Substitutions in a nanobody designed against a Moraxella CdiI protein

The target was a CdiI immunity protein domain-containing protein from Moraxella, possibly a single domain of it.

Target sequence: MKKISRNHLEKLYDLETILSYLNPDIISDDVYDKLVHLSFDDYDRIIDIAYANHFESLDDINKNAFKKIINQSLNELSDEDIDYIFQSTTYFPMENSENHQFVKNLLLTIKDRFDWI

Starting nanobody, numbered sequentially along the chain: QVQLAETGGGLVQPGGARTLSCAASESDVVVLKMGWYRQAPGKPRELVAEISVSGLSIYGDSLKGRFTISRDNAANTVNLQMNNLAPEDTALYYCNARVYVNDAMVDYWGQGTQVTVSS

Structure prediction before any mutation:
């Protein structure tokens, strides 16, 4: 049986929480309908639709949590960790290729667009 | 098995406020996320808010910043502060916890607590 430390689980599911805004079971039908028409590499438009409205309403505590977890995911999670979380069927249809690059590019683009990260 | 104890429901006037609270019964499991969902009669269940063990919170699309989720990790307790309540917020509110147990992720749900917003 493979053992996963508590700290590692927390990091994995912090990333999963960030990705929840791309989850068809969580997002509104209006958001889903806008996302389903996008190319998966149109990171700016994906962020505009799925993230920007939520980010505009964040308080300082939640901004600090997003900053910490985005940087943690980019610096501390392996490609295998990221692929594991993304393959949990959390997201609108994407290519079946390795998805760690999509997640990394998404997080980097979020980081570039939001000065507080 | 994890049991979720919800409190704070009831009748409230439009424009009013209410705090929901939910506590998980087990201290020796890893509770990775806690949150609130709601369901009005004849409507699908929808996300209200979730908070991770690290304090990251996300909110459903329809809340317009009126609700705030917070978590006490020592007590495995999640709170939902609801402000400026309107009749469309009338629903059964369910606590949810995502728990890592026996090498698997398991969702646990409370029985629900009713919030009714009426004049």
């Amino acid at each position: 049986m493979k053992k996963i430390s508590r700290n590692h689980l927390e990091k994995l599911y912090d990333l999963e929480t960030i990705l929840s805004y791309l989850n068809p079971d969580i997002i509104s039908d209006d958001v889903y309908d806008k996302l389903v028409h996008l190319s998966f590499d149109d990171y700016d438009r994906i962020i505009d639709i799925a993230y920007a409205n939520h980010f505009e309403s964040l308080d300082d505590i939640n901004k600090n949590a997003f900053k910490k977890i985005i940087n943690q995911s980019l610096n501390e999670l392996s490609d295998e960790d990221i692929d594991y979380i993304f393959q949990s069927t959390t997201y609108f249809p994407m290519e079946n290729s390795e998805n760690h690059q999509f997640v990394k590019n998404l997080l980097l683009t979020i980081k570039d667009r939001f000065d507080w990260i | 098995q994890v049991q979720l104890a919800e409190t704070g429901g009831g009748l409230v006037q439009p424009g009013g406020a209410r705090t929901l609270s939910c506590a998980a019964s087990e201290s020796d499991v890893v509770v990775l996320k806690m949150g609130w969902y709601r369901q009005a009669p004849g409507k699908p269940r929808e996300l209200v808010a979730e908070i991770s063990v690290s304090g990251l919170s996300i909110y459903g699309d329809s809340l317009k910043g009126r609700f705030t989720i917070s978590r006490d990790n020592a007590a495995n307790t999640v709170n939902l502060q609801m402000n400026n309540l309107a009749p469309e917020d009338t629903a059964l509110y369910y606590c949810n916890a995502r728990v890592y147990v026996n090498d698997a992720m398991v969702d646990y749900w409370g029985q629900g607590t009713q919030v009714t917003v009426s004049s």

Every structure and every effect on binding described here was predicted by computer rather than measured.

The first step was Ile58Leu, in CDR2. Judged against the starting design, the variant's predicted hold on the target was looser. Both side chains lay against the target's Tyr21, so the contacts did not explain the difference, and isoleucine stayed.

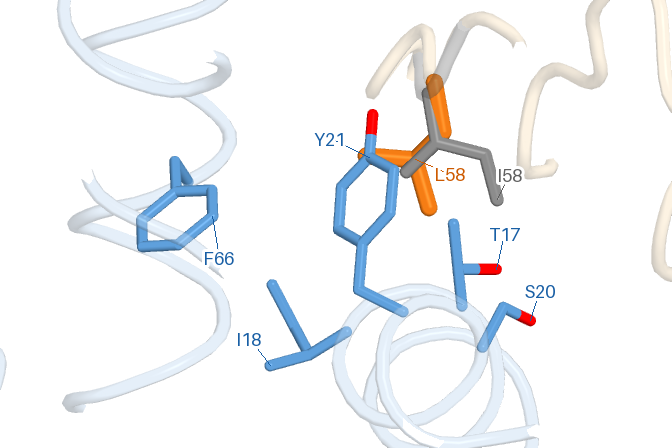
Ile58Leu with target residues Thr17, Ile18, Ser20, Tyr21 and Phe66, showing the old side chain in gray, the new in orange and the target in blue. In every panel, a dashed line is a polar contact in that particular model; only those that persist from model to model count as bonds in the text.

Next came Leu32Trp + Ile58Ala + Tyr59Val + Asp103Ser, which was predicted to disfavor binding strongly and gave no reliable complex. On the target, CDR1's Leu32 had rested against Leu9, Glu10 and Tyr13, CDR2's Tyr59 had made a backbone hydrogen bond to Tyr21, and CDR3's Asp103 had only grazed Lys2. Crowding at 32 or lost packing at 58 could have contributed, but neither was tested alone.

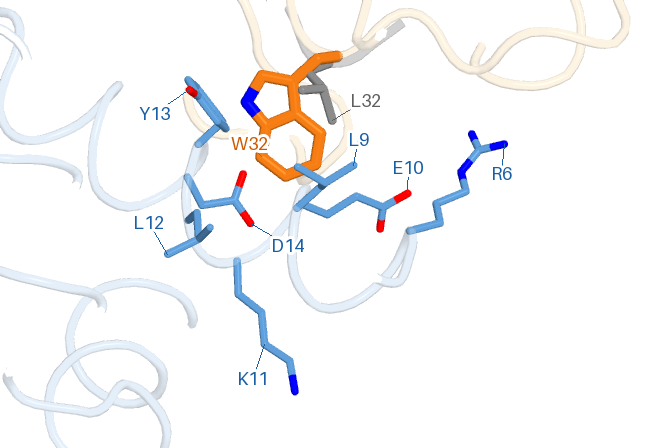
Leu32Trp laid onto the earlier pose, with target residues including Leu9, Glu10 and Tyr13.

With Ser52Gly, in CDR2, the modelled affinity came out behind the start. Serine had hydrogen-bonded to the target's Asp14, whereas glycine merely brushed Thr17. The binder's Tyr59 also lost its bond to the target's Tyr21, suggesting that the hydroxyl helped seat the whole loop.

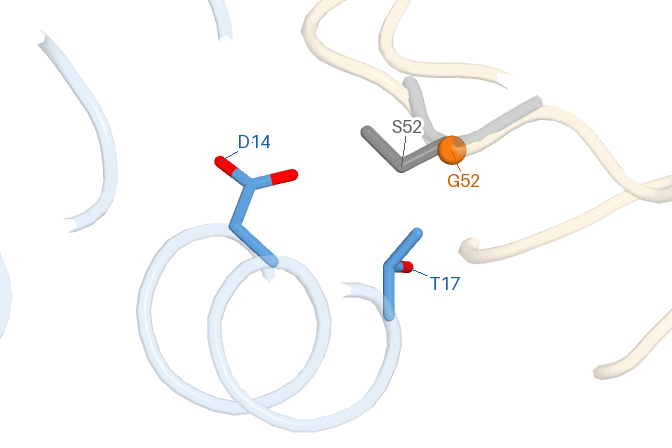
Ser52Gly with the target's Asp14 and Thr17.

The expected grip of Leu56Ile + Ser57Glu + Tyr59Ala + Tyr100Arg was far looser, and the binder could not be placed with confidence. CDR2's Leu56 had nestled among the target's Thr17, Ile18, Ala65, Phe66 and Ile69, with Ser57 hydrogen-bonded to Asn62 and CDR3's Tyr100 against Leu9. Reshaping a snug leucine while adding charges may have been too disruptive.

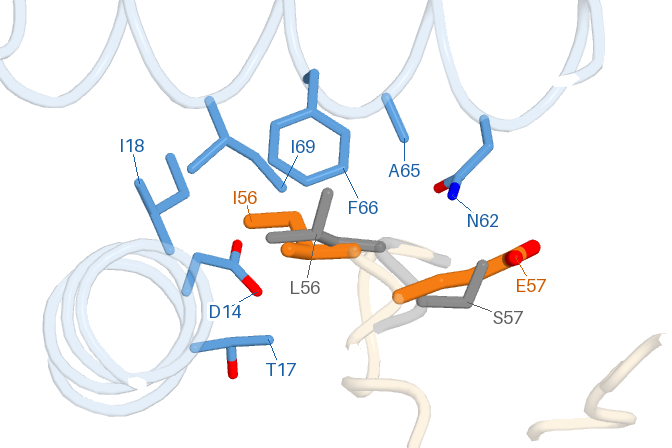
Leu56Ile + Ser57Glu laid onto the earlier pose, with target residues including Ile18, Asn62, Phe66 and Ile69.

Applied to the starting design, Val53Ile + Ser54Pro + Ser57Ala + Tyr100Arg weighed heavily against predicted binding, leaving the pose uncertain. In CDR2, Val53 had leaned on the target's Glu10, and Ser54 had supplied a second hydrogen bond to Asp14. Proline cannot donate that bond and restricts the backbone, although any of these substitutions might have contributed.

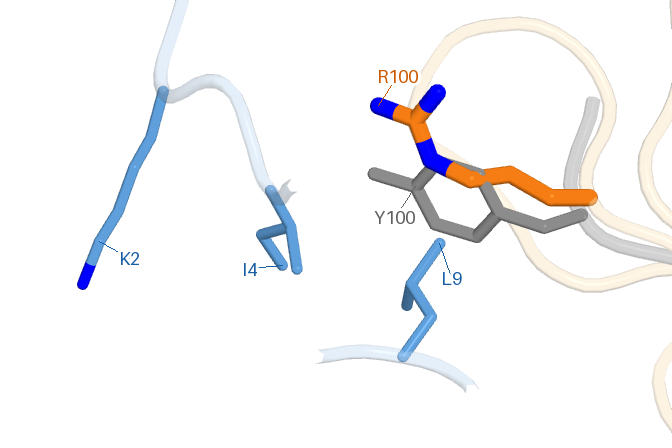
Tyr100Arg laid onto the earlier pose, with the target's Lys2, Ile4 and Leu9.

For Ser52Ile, the computed affinity fell far behind, and no trustworthy complex formed. The substitution put a larger, nonpolar group where a hydroxyl had met the target's Asp14, probably crowding the carboxylate while depriving it of a partner.

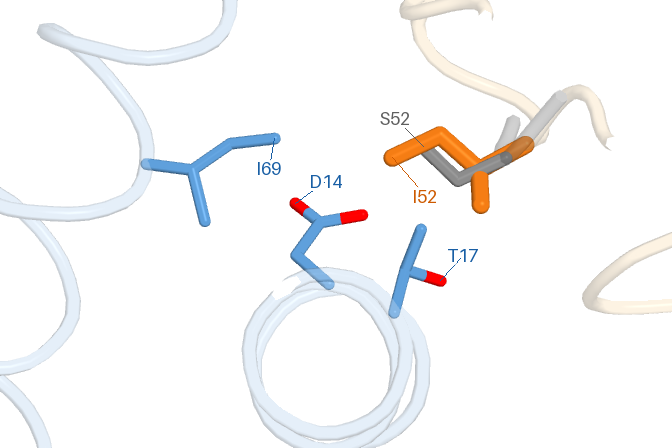
Ser52Ile with the target's Asp14, Thr17 and Ile69.

Ser52Phe gave a much looser predicted hold, again without a settled pose. An aromatic ring could not replace the hydrogen bond to the target's Asp14 either. Since removing the side chain had cost less than either hydrophobic replacement, space here seemed limited.

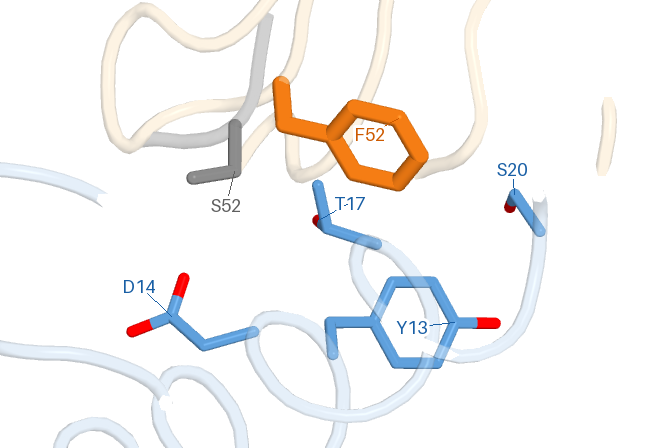
Ser52Phe with the target's Tyr13, Asp14, Thr17 and Ser20.

The combination Ser54Asn + Ser57Asp + Ile58Leu + Tyr100Arg was modelled as sharply disfavoring binding, with no dependable placement. It altered the side chains facing the target's Asp14, Asn62, Tyr21 and Leu9, respectively. Ile58Leu alone had been less damaging, so the others presumably added to the loss.

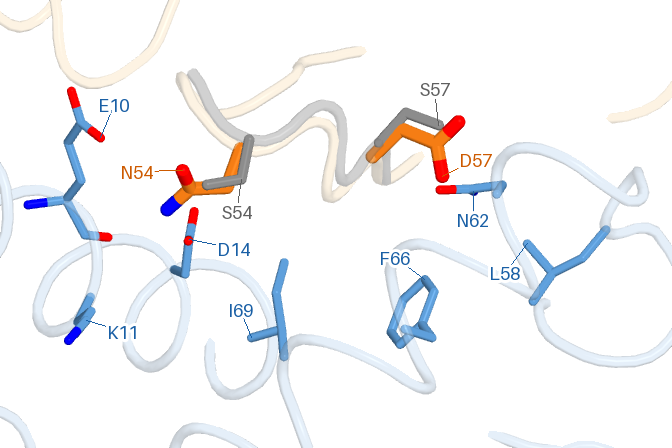
Ser54Asn + Ser57Asp laid onto the earlier pose, with target residues including Glu10, Asp14 and Asn62.

With Ser57Asp alone, the expected affinity also came out far behind, and the pose was unresolved. Serine had bonded to the target's Asn62 through both backbone and side chain. A carboxylate may have been costly to bury there, and this substitution would have been enough to account for the previous result.

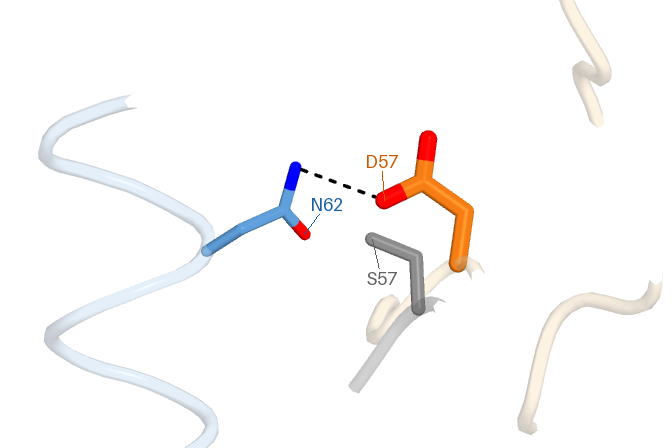
Ser57Asp with the target's Asn62.

Judged against the start, Arg98Phe in CDR3 had a firmer predicted hold, and it became the current lead. Arginine had lain against the target's Tyr13 and formed a salt bridge with Glu16, while phenylalanine kept only the Tyr13 contact. The ring may have suited that aromatic neighbor, and the bridge was apparently dispensable, perhaps because the binder's Lys33 also paired with Glu16.

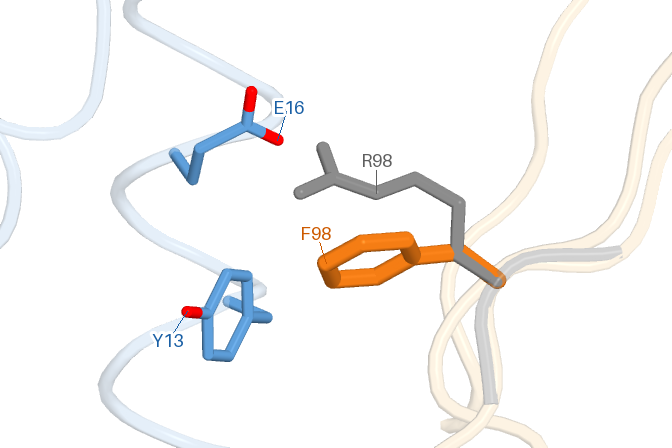
Arg98Phe with the target's Tyr13 and Glu16.

Applied to the current lead, Ser52Thr + Val53Ser + Ser57Ala + Tyr100Trp favored binding in the prediction and was carried forward. Thr52 kept the hydrogen bond to the target's Asp14 and, with its extra methyl group, fitted against Asp14 and Thr17. Ser53 exchanged packing on Glu10 for a hydrogen bond to it, and Trp100 still covered Leu9. Ala57 lost the backbone bond, only skimming Asn62 and Phe66. The binder's Glu50 also ceased to sit near the like-charged target Glu16. The new hydroxyl pairing and added packing plausibly helped, but the credit could not be divided.

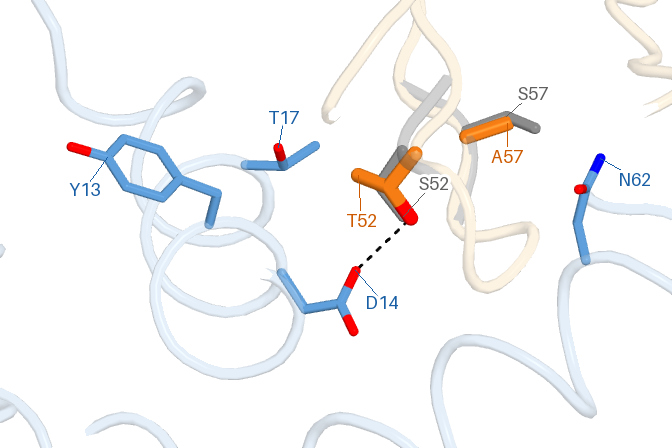
Ser52Thr + Ser57Ala with the target's Tyr13, Asp14, Thr17 and Asn62.

Set against this new lead, the modelled affinity of Ser53Gly + Phe98Tyr + Trp100Val + Asp103Asn came out far behind. Gly53 gave up the bond to the target's Glu10, and Asn103 lost a salt bridge that the aspartate had been making with Lys3. The much smaller Val100 still reached Leu9, while position 98 now had no steady contact with either ring. The binder's Lys33 gained a hydrogen bond to the target's Thr17, apparently too little to offset the losses.

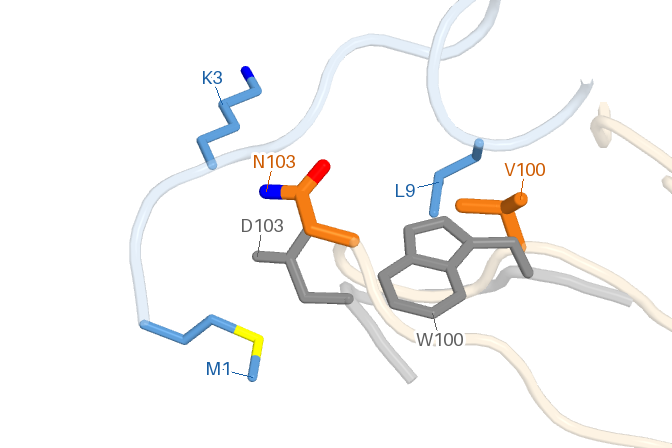
Trp100Val + Asp103Asn with the target's Met1, Lys3 and Leu9.

The Leu32Ser + Ser54Phe + Leu56Gly + Tyr59Arg variant was predicted to hold far more loosely and had no credible pose. It removed the leucine lying on the target's Leu9 and Tyr13, the leucine tucked against Ile18 and Phe66, and a hydroxyl bonded to Asp14. Losing so much packing was a likely cause, though not an isolated one.

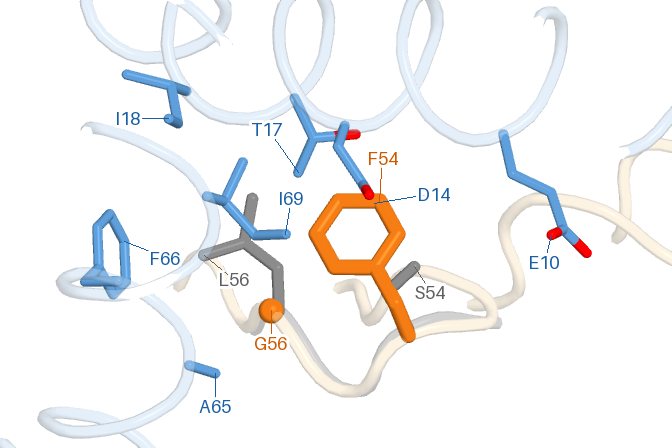
Ser54Phe + Leu56Gly laid onto the earlier pose, with target residues including Asp14, Ile18 and Phe66.

Glu50Ala, in CDR2, was essentially neutral for computed binding and was not kept. Neither side chain touched the target steadily. The binder's Lys33 gained packing and a hydrogen bond with the target's Thr17, and its Tyr59 a backbone bond to the target's His54, yet these brought no clear benefit.

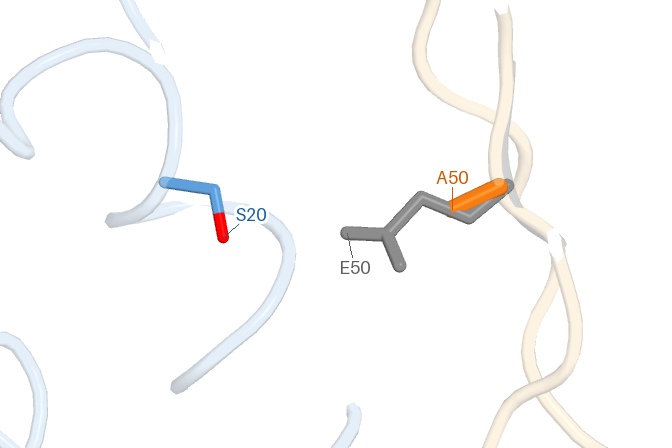
Glu50Ala with the target's Ser20.

For Thr52Leu + Ile58Phe + Phe98Arg + Val101Ile, the expected affinity dropped far below the current lead, with no convincing complex. Thr52 had bonded to the target's Asp14, and Ile58 had rested on Thr17 and Tyr21, while the two CDR3 positions had lacked steady contacts. Leucine at 52 resembled the earlier bulky replacements there, making it a reasonable suspect.

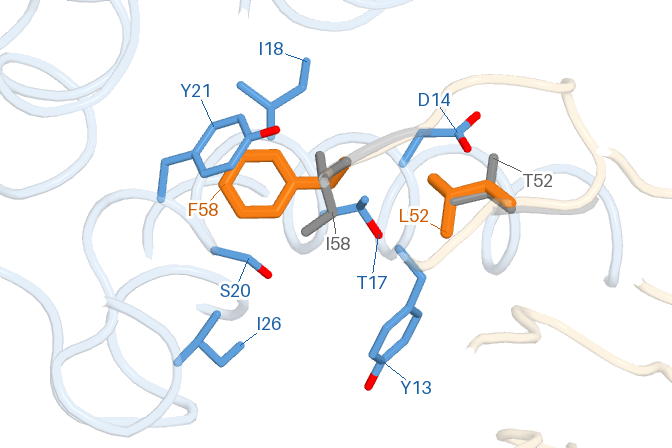
Ile58Phe + Thr52Leu laid onto the earlier pose, with target residues including Asp14, Thr17 and Tyr21.

Thr52Asn left the predicted hold much looser. Asparagine hydrogen-bonded to both Asp14 and Thr17 on the target, but no longer packed against Asp14. The bonds from the binder's Ser53 to Glu10 and from its Tyr59 to Tyr21 also disappeared. The larger amide probably satisfied its own partners at the cost of shifting CDR2.

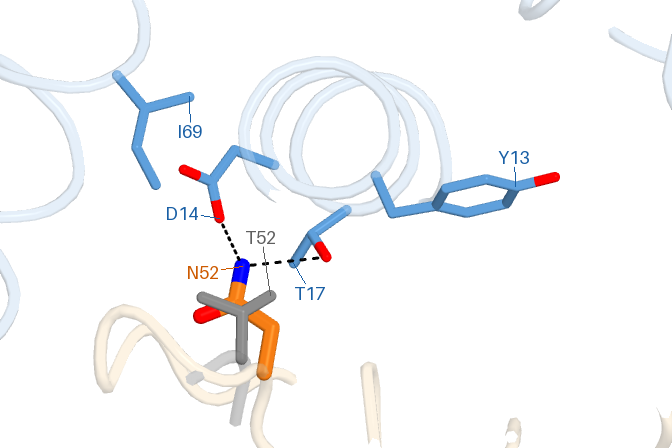
Thr52Asn with the target's Tyr13, Asp14, Thr17 and Ile69.

Applied to the current lead, Thr52Gly + Ser53Val + Ile58Lys + Phe98Lys strongly disfavored modelled binding. Gly52 scarcely reached the target's Asp14, and Val53 traded the Glu10 hydrogen bond for packing. Lys58 bonded to Ser20 and lay along it and Tyr21, while Lys98 found no steady partner. The binder's Lys33 and Ser54 picked up contacts, but Tyr59 again lost its backbone bond. The new interactions apparently could not replace those seating CDR2.

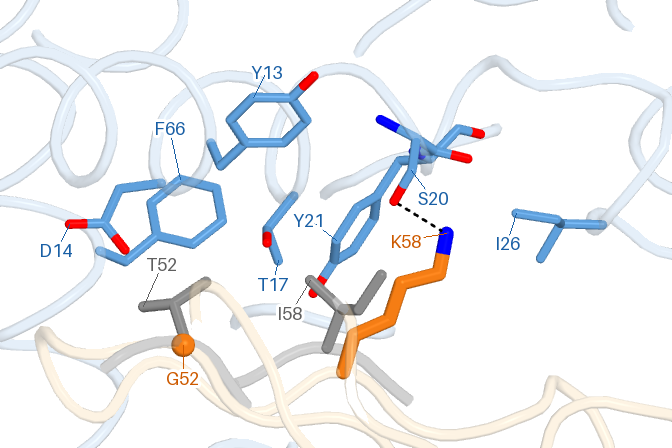
Ile58Lys + Thr52Gly with target residues including Asp14, Ser20 and Tyr21.

With Val29Ser + Ser54His + Phe98Lys + Ala104Arg, the computed affinity came out ahead, and this became the current lead. The binder's His54 preserved the hydrogen bond to the target's Asp14 and added packing against Glu10 and Asp14. Trp100 now also reached the target's Tyr13, and Lys33 bonded to Thr17. Positions 29 in CDR1 and 98 and 104 in CDR3 had no steady contacts before or after. Histidine offered the most direct explanation, although added positive charge might also have suited this acidic surface.

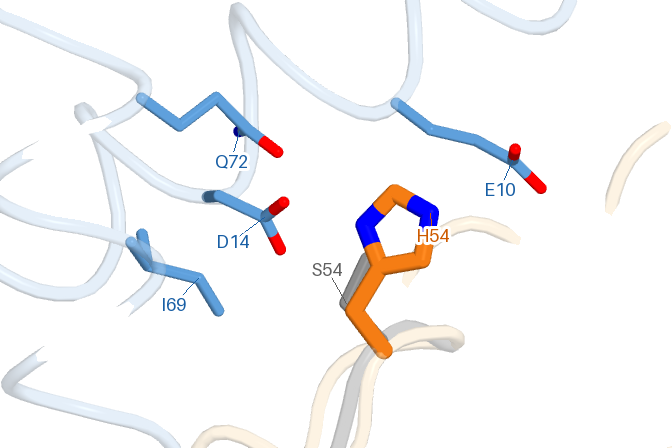
Ser54His with the target's Glu10, Asp14, Ile69 and Gln72.

Tried on this background, Thr52Asn was predicted to hold far more loosely. It retained the bond to the target's Asp14 but lost threonine's packing. The binder's Ile58 left Thr17, its Tyr59 lost the bond to Tyr21, and its Glu50 came close to the target's Glu16, an unfavorable pairing of like charges. Hydrogen bonding at 52 again seemed insufficient without the matching shape.

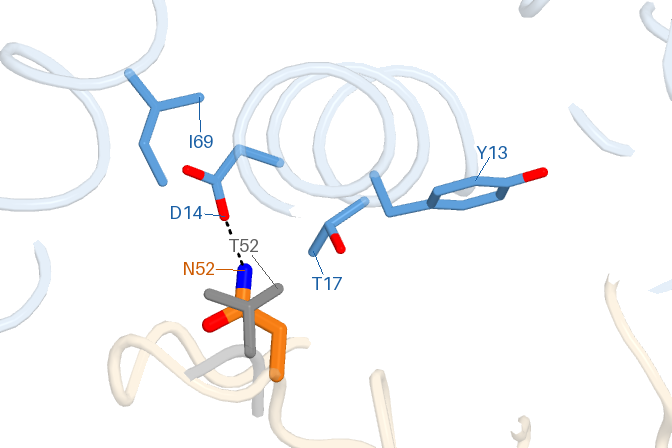
Thr52Asn with the target's Tyr13, Asp14, Thr17 and Ile69.

The best design overall therefore carried Val29Ser + Ser52Thr + Val53Ser + Ser54His + Ser57Ala + Arg98Lys + Tyr100Trp + Ala104Arg. It had a confidently modelled interface and far better predicted binding than the start.

Final nanobody: QVQLAETGGGLVQPGGARTLSCAASESDSVVLKMGWYRQAPGKPRELVAEITSHGLAIYGDSLKGRFTISRDNAANTVNLQMNNLAPEDTALYYCNAKVWVNDRMVDYWGQGTQVTVSS

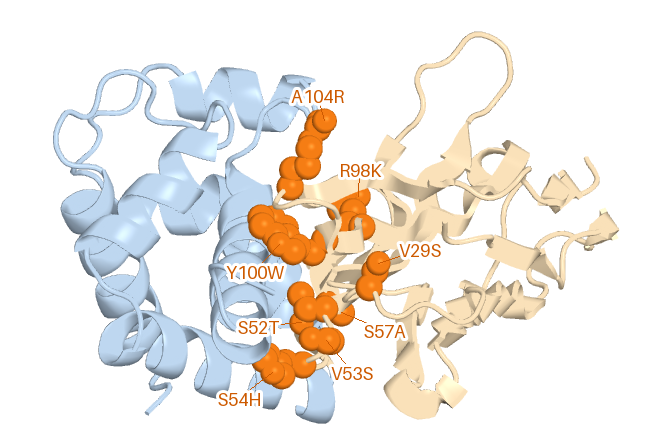
The whole final complex, with the target pale blue, the binder pale orange and the side chains differing from the start as orange spheres.

Taken together, the predictions favored a CDR2 closely fitted to the target's helical surface. Position 52 was best served by a small hydroxyl side chain facing Asp14, with serine at 53 and histidine at 54 adding hydrogen bonds to Glu10 and Asp14. Leucine at 56 filled the largely hydrophobic patch around Ile18, Phe66 and Ile69, and isoleucine at 58 suited Tyr21. A small, uncharged residue fitted at 57, where alanine made the backbone bond to Asn62 in the final model.

Around that core, the favored design covered the target's Leu9 and Tyr13 with the hydrophobic Leu32, Trp100 and Met105, and paired Lys33 with the target's Glu16. The binder's Val30 rested on Arg6, while framework residues Leu47 and Asp61 met the target's loop at Ile26 and Ser28. Most of these supporting positions were never tested singly. The predictions argued against glycine, asparagine or bulky hydrophobes at 52, aspartate at 57, leucine at 58, and changes that cost the backbone bond between the binder's Tyr59 and the target's Tyr21.